# Designing a nanobody against a bacterial DUF4326 domain-containing protein

The target, a bacterial DUF4326 domain-containing protein or possibly one domain of it: MTPQRIQRKRTKGWRMPPNTVSVTRPGKWGNPFTGVAAAANFKTWLAGNPVLNIHAGRPPSAEAIRAELAGKNLACWCKVGEPCHGDVLLEVANS

The starting nanobody, numbered sequentially like the target: DVQLQASGGGSVQAGGSLRLSCVASQNLENTLFAGWYRQVPGSQRERVALIFGLDITYAGSVEGRFTISRDNAKNSIYLQMNNLKPEDSAVYYCRAMFFGVYWGQGTQVTVSS

This is the structural model for those sequences.
Amino acid sequence: MTPQRIQRKRTKGWRMPPNTVSVTRPGKWGNPFTGVAAAANFKTWLAGNPVLNIHAGRPPSAEAIRAELAGKNLACWCKVGEPCHGDVLLEVANS
Amino acid sequence: DVQLQASGGGSVQAGGSLRLSCVASQNLENTLFAGWYRQVPGSQRERVALIFGLDITYAGSVEGRFTISRDNAKNSIYLQMNNLKPEDSAVYYCRAMFFGVYWGQGTQVTVSS
Repeated sequence: MTPQRIQRKRTKGWRMPPNTVSVTRPGKWGNPFTGVAAAANFKTWLAGNPVLNIHAGRPPSAEAIRAELAGKNLACWCKVGEPCHGDVLLEVANS
Repeated sequence: DVQLQASGGGSVQAGGSLRLSCVASQNLENTLFAGWYRQVPGSQRERVALIFGLDITYAGSVEGRFTISRDNAKNSIYLQMNNLKPEDSAVYYCRAMFFGVYWGQGTQVTVSS
């Protein structure tokens, strides 16, 4: 089974699939950055950046991301194909 | 598009050493992670050594024997493999995340008893 990034829906009857973690705000895995560069800022933050740490605090480690998210689908509001911090988390979790 | 070219594999007797190289067509300095994976036929690729931001991690089975390093001037990462064991025999791949994730072609390492 290959973990995937899933788009959450607000439509009636939509349910979170099994083996899936939501990575939306205000949850633990939400993207602290907003705007058109949000996914890029998230990636830079994970790599270590003192300026971004002032805004968002220290990022989680790769080990923490793997421990919690490896092998799980990650759900967020972003459309499939749009830049999304969930895509970054997915790659790190399964690295 | 990004190209990763791995090399340096070969045959060696147990206890020997090899040094793998992976050359990127773009600057490795800005990658989120870069590292080495290996695969034995019939198994999934496993992480061997990874540079993630400023941190380096190793699989437990290779810790103390393998060393990953990066030379940004040459756009290269290396894997120095010492005290090789037959169980280290595998196809080794480099992997890096630029804007997307890329794999190098494999280089075979064969360790004889």

Every structure and binding effect described here is a computational prediction, not a measurement.

## Round 1

What happens with tyrosine in place of Phe33 in the nanobody's CDR1 loop and leucine in place of Phe52 in CDR2?

Prediction: The effect is negative. Phe33 rests against the target's Ser95, and Phe52 against its Leu46, Ala62 and Val92. Shrinking the latter may loosen that nonpolar fit, but the variant has no reliable pose to inspect. The starting nanobody remains the working design.

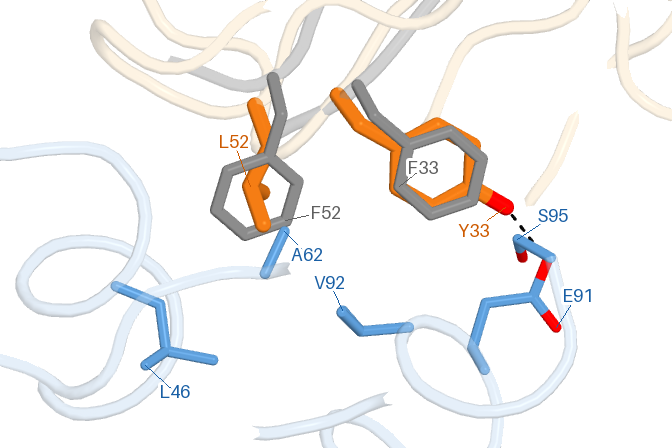
Positions 33 and 52 near target Leu46, Glu91, Val92 and Ser95, with old side chains gray, new ones orange and target residues blue. Here and below, any dashes link polar atoms that lie close in one sampled model; the text counts only contacts that most of the models share.

## Round 2

How does CDR3 respond to serine in place of Arg95, phenylalanine in place of Met97 and asparagine in place of Val101?

Prediction: Computed affinity falls, and the set is dropped. All three original residues meet the target's Glu91, Arg95 through a salt bridge, and Met97 also touches target Val88. Serine cannot supply that charge pairing, though an uncertain pose leaves the cause open.

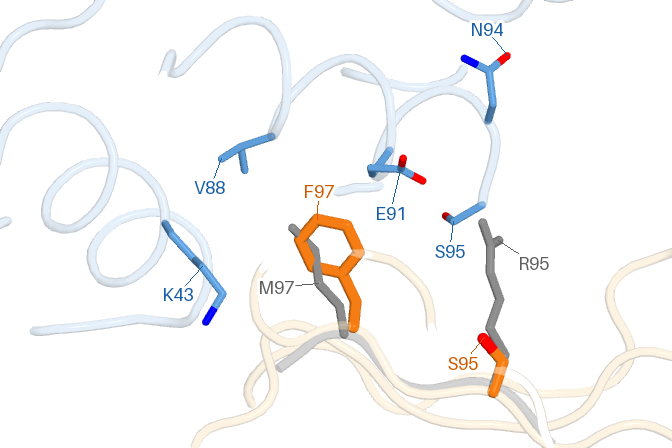
Phenylalanine at 97 and serine at 95, laid onto the earlier pose near target Val88 and Glu91.

## Round 3

What about tyrosine in place of both Leu54 in CDR2 and Phe98 in CDR3?

Prediction: The pair is expected to reduce affinity and is not kept. Leu54 only grazes the target's Ala47, while Phe98 hydrogen-bonds to target Lys43 through its backbone, as tyrosine also could. These contacts do not explain the result, and no dependable pose emerges.

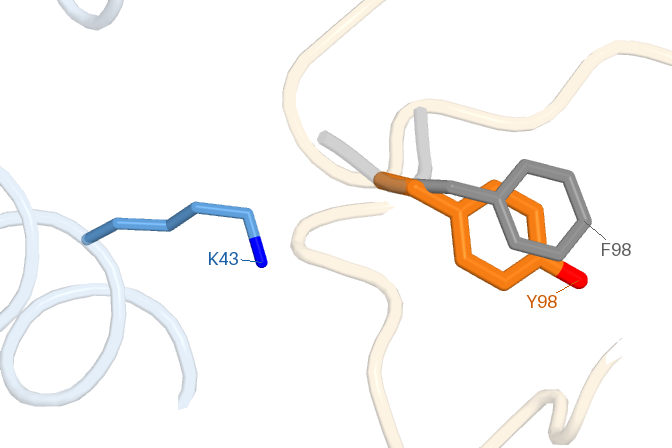
Tyrosine in place of Phe98, beside target Lys43.

## Round 4

What follows from isoleucine in place of Phe33 and tryptophan in place of Phe98?

Prediction: The combination is modelled as harmful, so the working design stands. It removes the flat ring beside the target's Ser95 and enlarges the residue that bonds to target Lys43. Either might disturb the fit, but the variant cannot be placed with confidence.

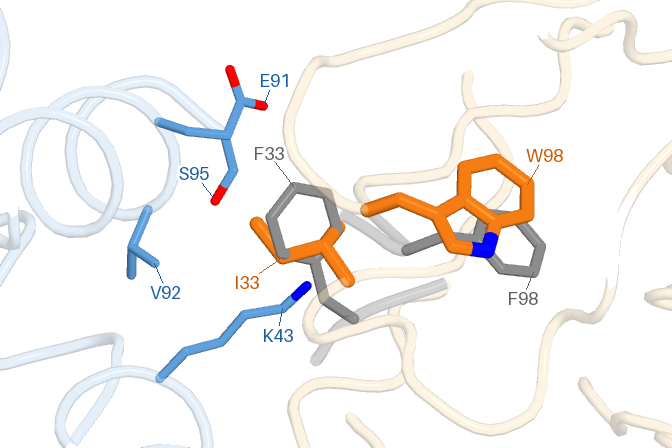
Isoleucine at 33 and tryptophan at 98, with target Lys43, Glu91, Val92 and Ser95.

## Round 5

How does the nanobody fare with leucine in place of Gly53 in CDR2 and alanine in place of Val101?

Prediction: Modelled affinity drops, and both are discarded. Gly53 brushes the target's Ala47, and Val101 lies against its Glu91. Leucine could restrict the loop's backbone, while alanine offers less packing surface; with no trustworthy pose, both ideas remain inferences.

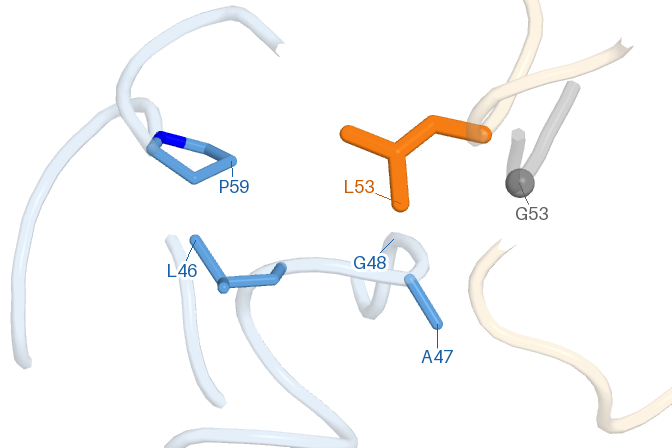
Leucine in place of Gly53, near target Leu46, Ala47, Gly48 and Pro59.

## Round 6

Suppose we put methionine in place of Phe52 and valine in place of Met97?

Prediction: The effect is negative, leaving the working design unchanged. A flexible chain replaces the ring against the target's Leu46, Ala62 and Val92, and a short, branched one may not reach its Val88 and Glu91. The pose is unresolved, but staying nonpolar appears insufficient.

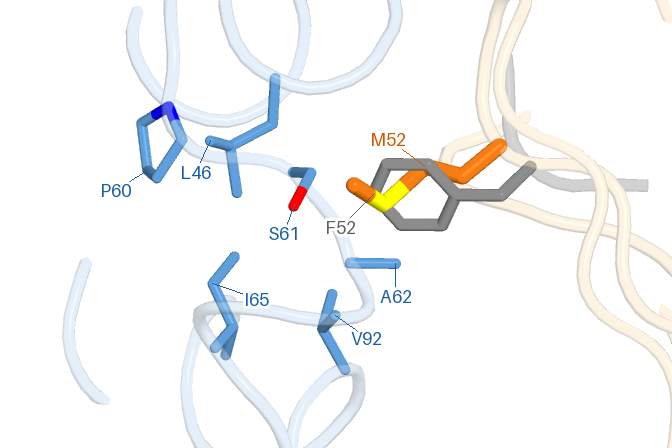
Methionine in place of Phe52, with target Leu46, Ala62, Ile65 and Val92.

## Round 7

What comes of leucine in place of Phe52 with proline in place of Phe98?

Prediction: Expected affinity falls, and neither is retained. Besides shrinking the side chain against the target's Val92, this removes the backbone NH at 98 and constrains CDR3, possibly upsetting the bond to target Lys43. No credible pose is available to check this.

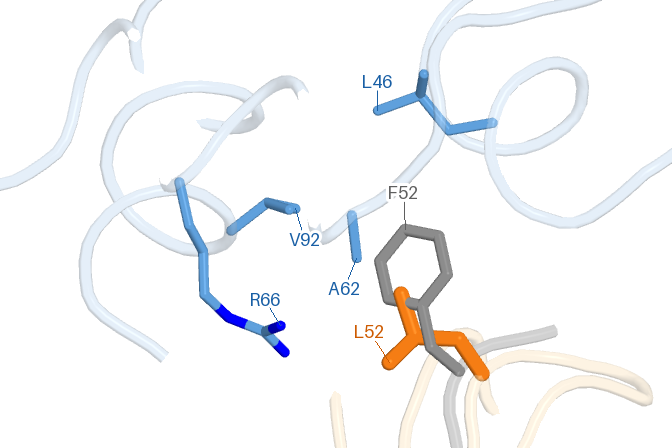
Leucine in place of Phe52, laid onto the earlier pose near target Leu46, Ala62, Arg66 and Val92.

## Round 8

What do isoleucine in place of Leu32 in CDR1 and alanine in place of Val101 do?

Prediction: They are expected to reduce affinity and are set aside. Leu32 nestles against the helix bearing the target's Lys43, Leu46 and Ala47. Isoleucine's earlier branch may suit it less well, or trimming Val101 beside target Glu91 may matter; the pose stays uncertain.

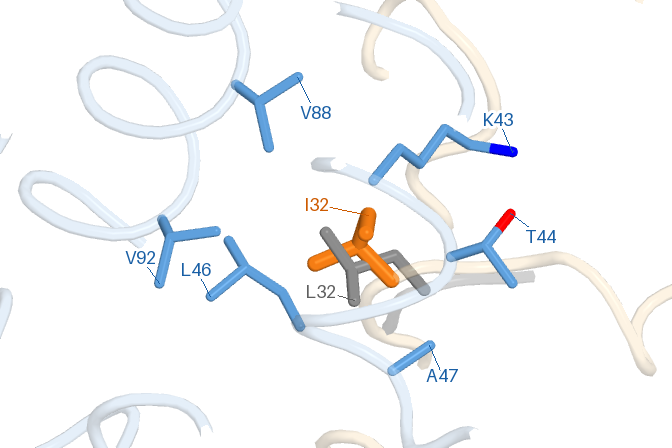
Isoleucine in place of Leu32, among target Lys43, Leu46, Ala47, Val88 and Val92.

## Round 9

And glutamate in place of Leu32, with tyrosine in place of Phe98?

Prediction: This pair is computed to be harmful and is not adopted. Glutamate might pair with the target's Lys43, which both original residues touch, but it also brings charge to nonpolar Leu46 and Ala47 on the target. That cost is plausible, though no firm pose confirms it.

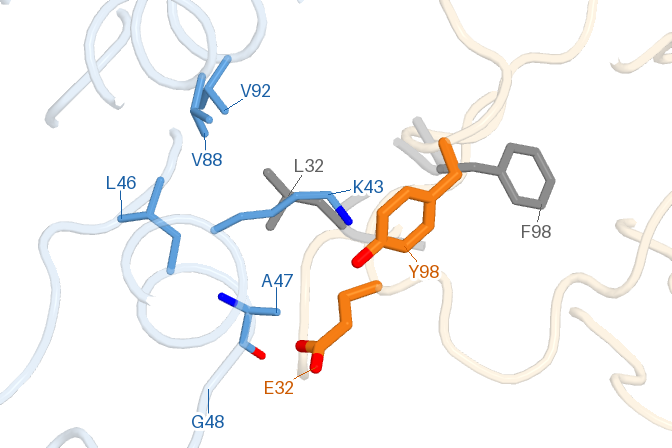
Glutamate at 32 and tyrosine at 98, laid onto the earlier pose near target Lys43, Leu46 and Ala47.

## Round 10

What is the effect of isoleucine in place of Leu28 in CDR1 and asparagine in place of Phe99 in CDR3?

Prediction: Computed affinity rises, and both enter the working design. Neither original residue holds a steady target contact, nor does Ile28. Asn99 just reaches the target's Lys43, while the nanobody's Arg95 loses its salt bridge to target Glu91. The contacts do not explain the gain.

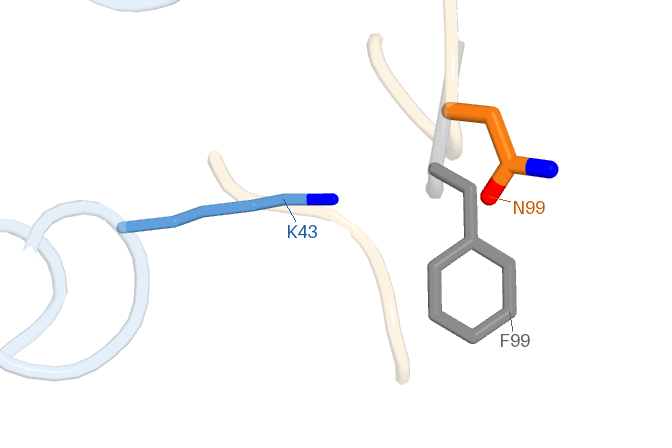
Asparagine in place of Phe99, beside target Lys43.

## Round 11

On this background, what about tyrosine in place of Phe33, leucine in place of Phe52 and alanine in place of Val101?

Prediction: The effect is strongly negative, and none is kept. Phe33 now touches the target's Val92 as well as its Ser95, so both rings share Val92. Altering them while shortening Val101 may unsettle too much packing, but the variant has no reliable pose.

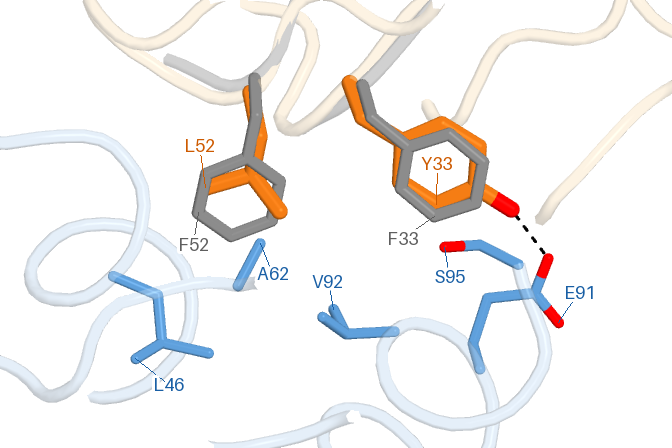
Tyrosine at 33 and leucine at 52, with target Leu46, Ala62, Glu91, Val92 and Ser95.

## Round 12

How do valine in place of Thr31 in CDR1 and leucine in place of Phe52 fare?

Prediction: Modelled affinity falls sharply, so the working design stays. Thr31 has no lasting target contact, which casts suspicion on losing the ring against the target's Leu46, Ala62 and Val92. The pose is indeterminate, however, and valine could affect its own loop.

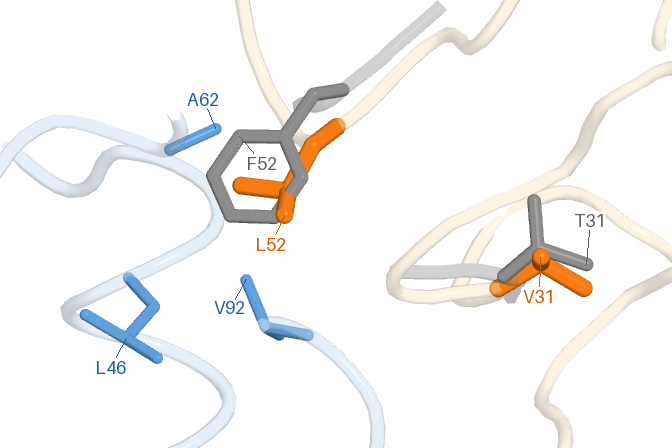
Leucine at 52 and valine at 31, with target Leu46, Ala62 and Val92.

## Round 13

What happens with tyrosine in place of Phe33, leucine in place of Phe52 and tyrosine in place of Leu54?

Prediction: The trio is expected to enhance affinity and joins the working design. Tyr33 adds a hydrogen bond to the target's Glu91. Leu52 keeps target Ala62 and Val92 but releases Leu46. Where Leu54 only skimmed target Ala47, Tyr54 lies against the target's Gly48 and Pro59 and hydrogen-bonds to its Asn53.

Nearby, the nanobody's Asp55 gains contacts with target Ser61 and Ala62, and its Thr57 bonds to target Arg66, while its Tyr37 and Val101 lose their packing. Each replacement has appeared in an unfavorable set, so they may depend on one another, perhaps with the smaller Leu52 letting CDR2 settle where Tyr54 can engage.

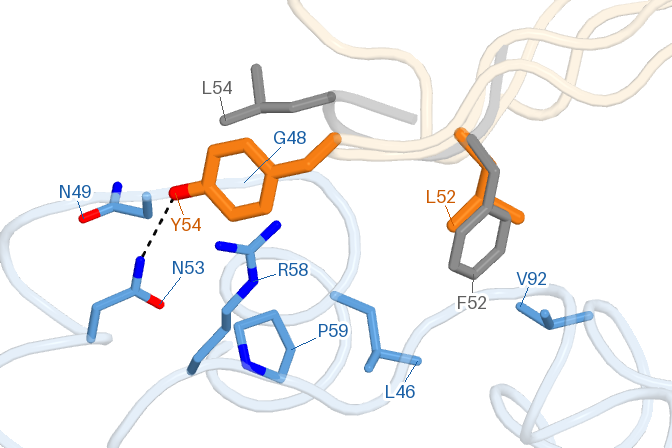
Tyrosine at 54 and leucine at 52, with the old binder laid onto the new pose near target Gly48, Asn53, Pro59 and Val92.

## Round 14

What follows from valine in place of Leu52 and valine in place of Asn99?

Prediction: The pair is modelled as very harmful and is dropped. Val52 still touches the target's Ala62 but no longer its Val92, and the nanobody's Leu32 loses its packing on target Lys43. Position 99 grazes that lysine either way, suggesting that insufficient reach at 52 contributes.

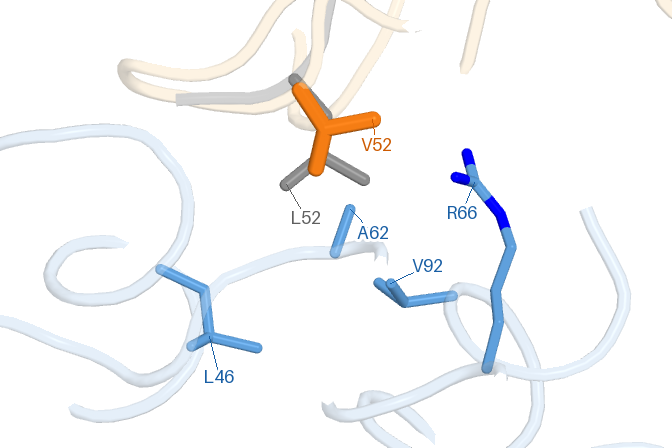
Valine in place of Leu52, near target Leu46, Ala62, Arg66 and Val92.

## Round 15

What about aspartate in place of Thr57 in CDR2 and tyrosine in place of Phe98?

Prediction: The effect is positive, and both carry forward. Thr57 hydrogen-bonds to the target's Glu63 and Arg66; Asp57 instead forms a salt bridge with Arg66. Tyr98 preserves the backbone bond to target Lys43. The nanobody's Asp55 trades its bond to target Ala62 for a salt bridge with target Arg58, and its Leu32 swaps target Ala47 for Val88. Charge pairing is a likely contributor, though neither replacement is tested alone.

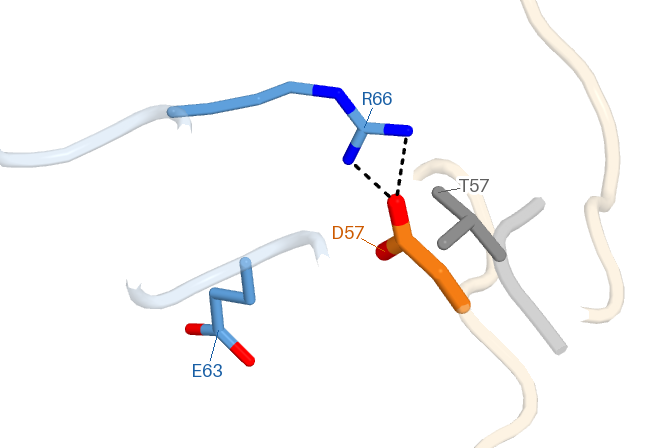
Aspartate in place of Thr57, beside target Glu63 and Arg66.

## Round 16

How does the design respond to alanine in place of Thr31 and aspartate in place of Asn99?

Prediction: Expected affinity rises, and the working design takes both. Position 31 only brushes the target's Ala47, before and after. Asn99 has by now formed a hydrogen bond to target Lys43, whereas Asp99 merely grazes it. Longer-range attraction to the lysine may help, but direct contacts do not account for the gain.

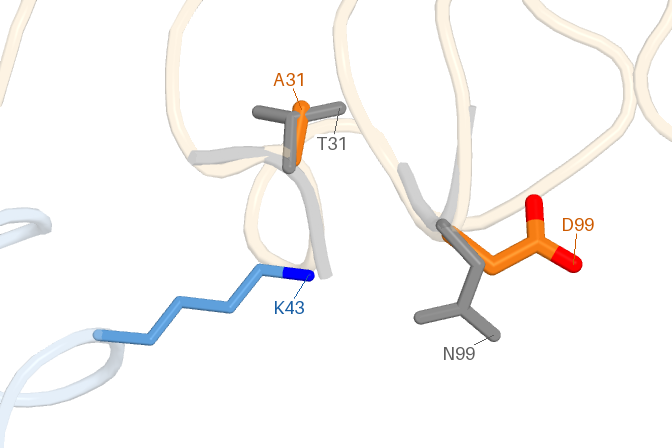
Aspartate at 99 and alanine at 31, with target Lys43.

## Round 17

Suppose we put asparagine in place of Asp55 in CDR2 and arginine in place of Met97?

Prediction: Computed affinity drops steeply, and neither is retained. Asn55 keeps touching the target's Ser61 but forfeits the salt bridge to its Arg58. Arg97 adds a salt bridge to the packing on target Glu91, yet the nanobody's Arg95 loses its own bridge there. Arg97 also approaches the positive Lys43 of the target, so the overall charge match seems poorer.

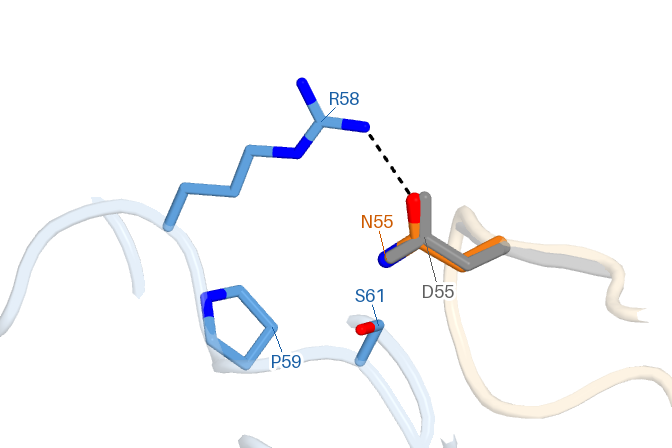
Asparagine in place of Asp55, near target Arg58, Pro59 and Ser61.

## Round 18

What comes of threonine in place of Tyr54 and methionine in place of Asp55?

Prediction: The effect is strongly negative, and the working design stands. Tyr54 packs against the target's Gly48, Asn53 and Pro59, hydrogen-bonding to Asn53 and the target's Asn49 backbone; threonine only skims target Ala47. Met55 retains target Ser61 but cannot form the salt bridge to Arg58, and the nanobody's Leu52 slips from target Ala62. CDR2 appears to lose both shape and charge complementarity.

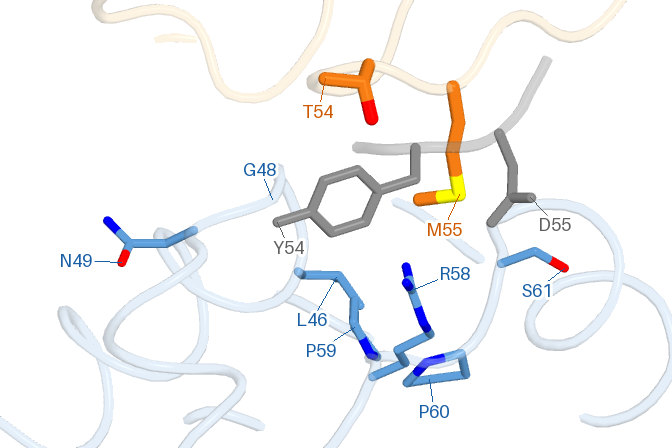
Threonine at 54 and methionine at 55, near target Gly48, Asn49, Arg58, Pro59 and Ser61.

## What this target wants from a binder

The best design overall comes from round 16, with a confidently modelled interface and far better predicted affinity than the start. It carries the replacements from rounds 10, 13, 15 and 16.

Its sequence: DVQLQASGGGSVQAGGSLRLSCVASQNIENALYAGWYRQVPGSQRERVALILGYDIDYAGSVEGRFTISRDNAKNSIYLQMNNLKPEDSAVYYCRAMYDGVYWGQGTQVTVSS

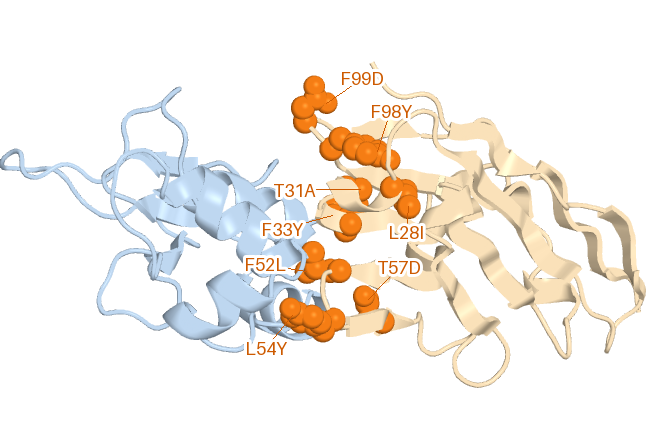
The whole final complex, with the target pale blue, the binder pale orange and side chains that differ from the start as orange spheres.

The predictions favor nonpolar packing around the target's Val92, supplied by the nanobody's Leu32 and Leu52. They favor tyrosines that both pack and hydrogen-bond: Tyr33 at target Glu91, and Tyr54 at the target's Asn49, Asn53 and Pro59. Leu52 is favored only in company with both tyrosines.

Around this core, the models favor matched charges: the nanobody's Asp55 with target Arg58, Asp57 with target Arg66, and Arg95 with target Glu91. Uncharged Met97 also rests on Glu91, and Tyr98 holds target Lys43 through its backbone. The framework's Tyr37 and Arg47 meet target Ser95, although Arg47 remains close to the like-charged Arg66 of the target.

The predictions argue against sets that shorten the nanobody's position 52 to valine, strip the ring from 54, neutralize 55, or put a charge at 32 or 97. Since every round changes several residues, these preferences apply most securely to combinations.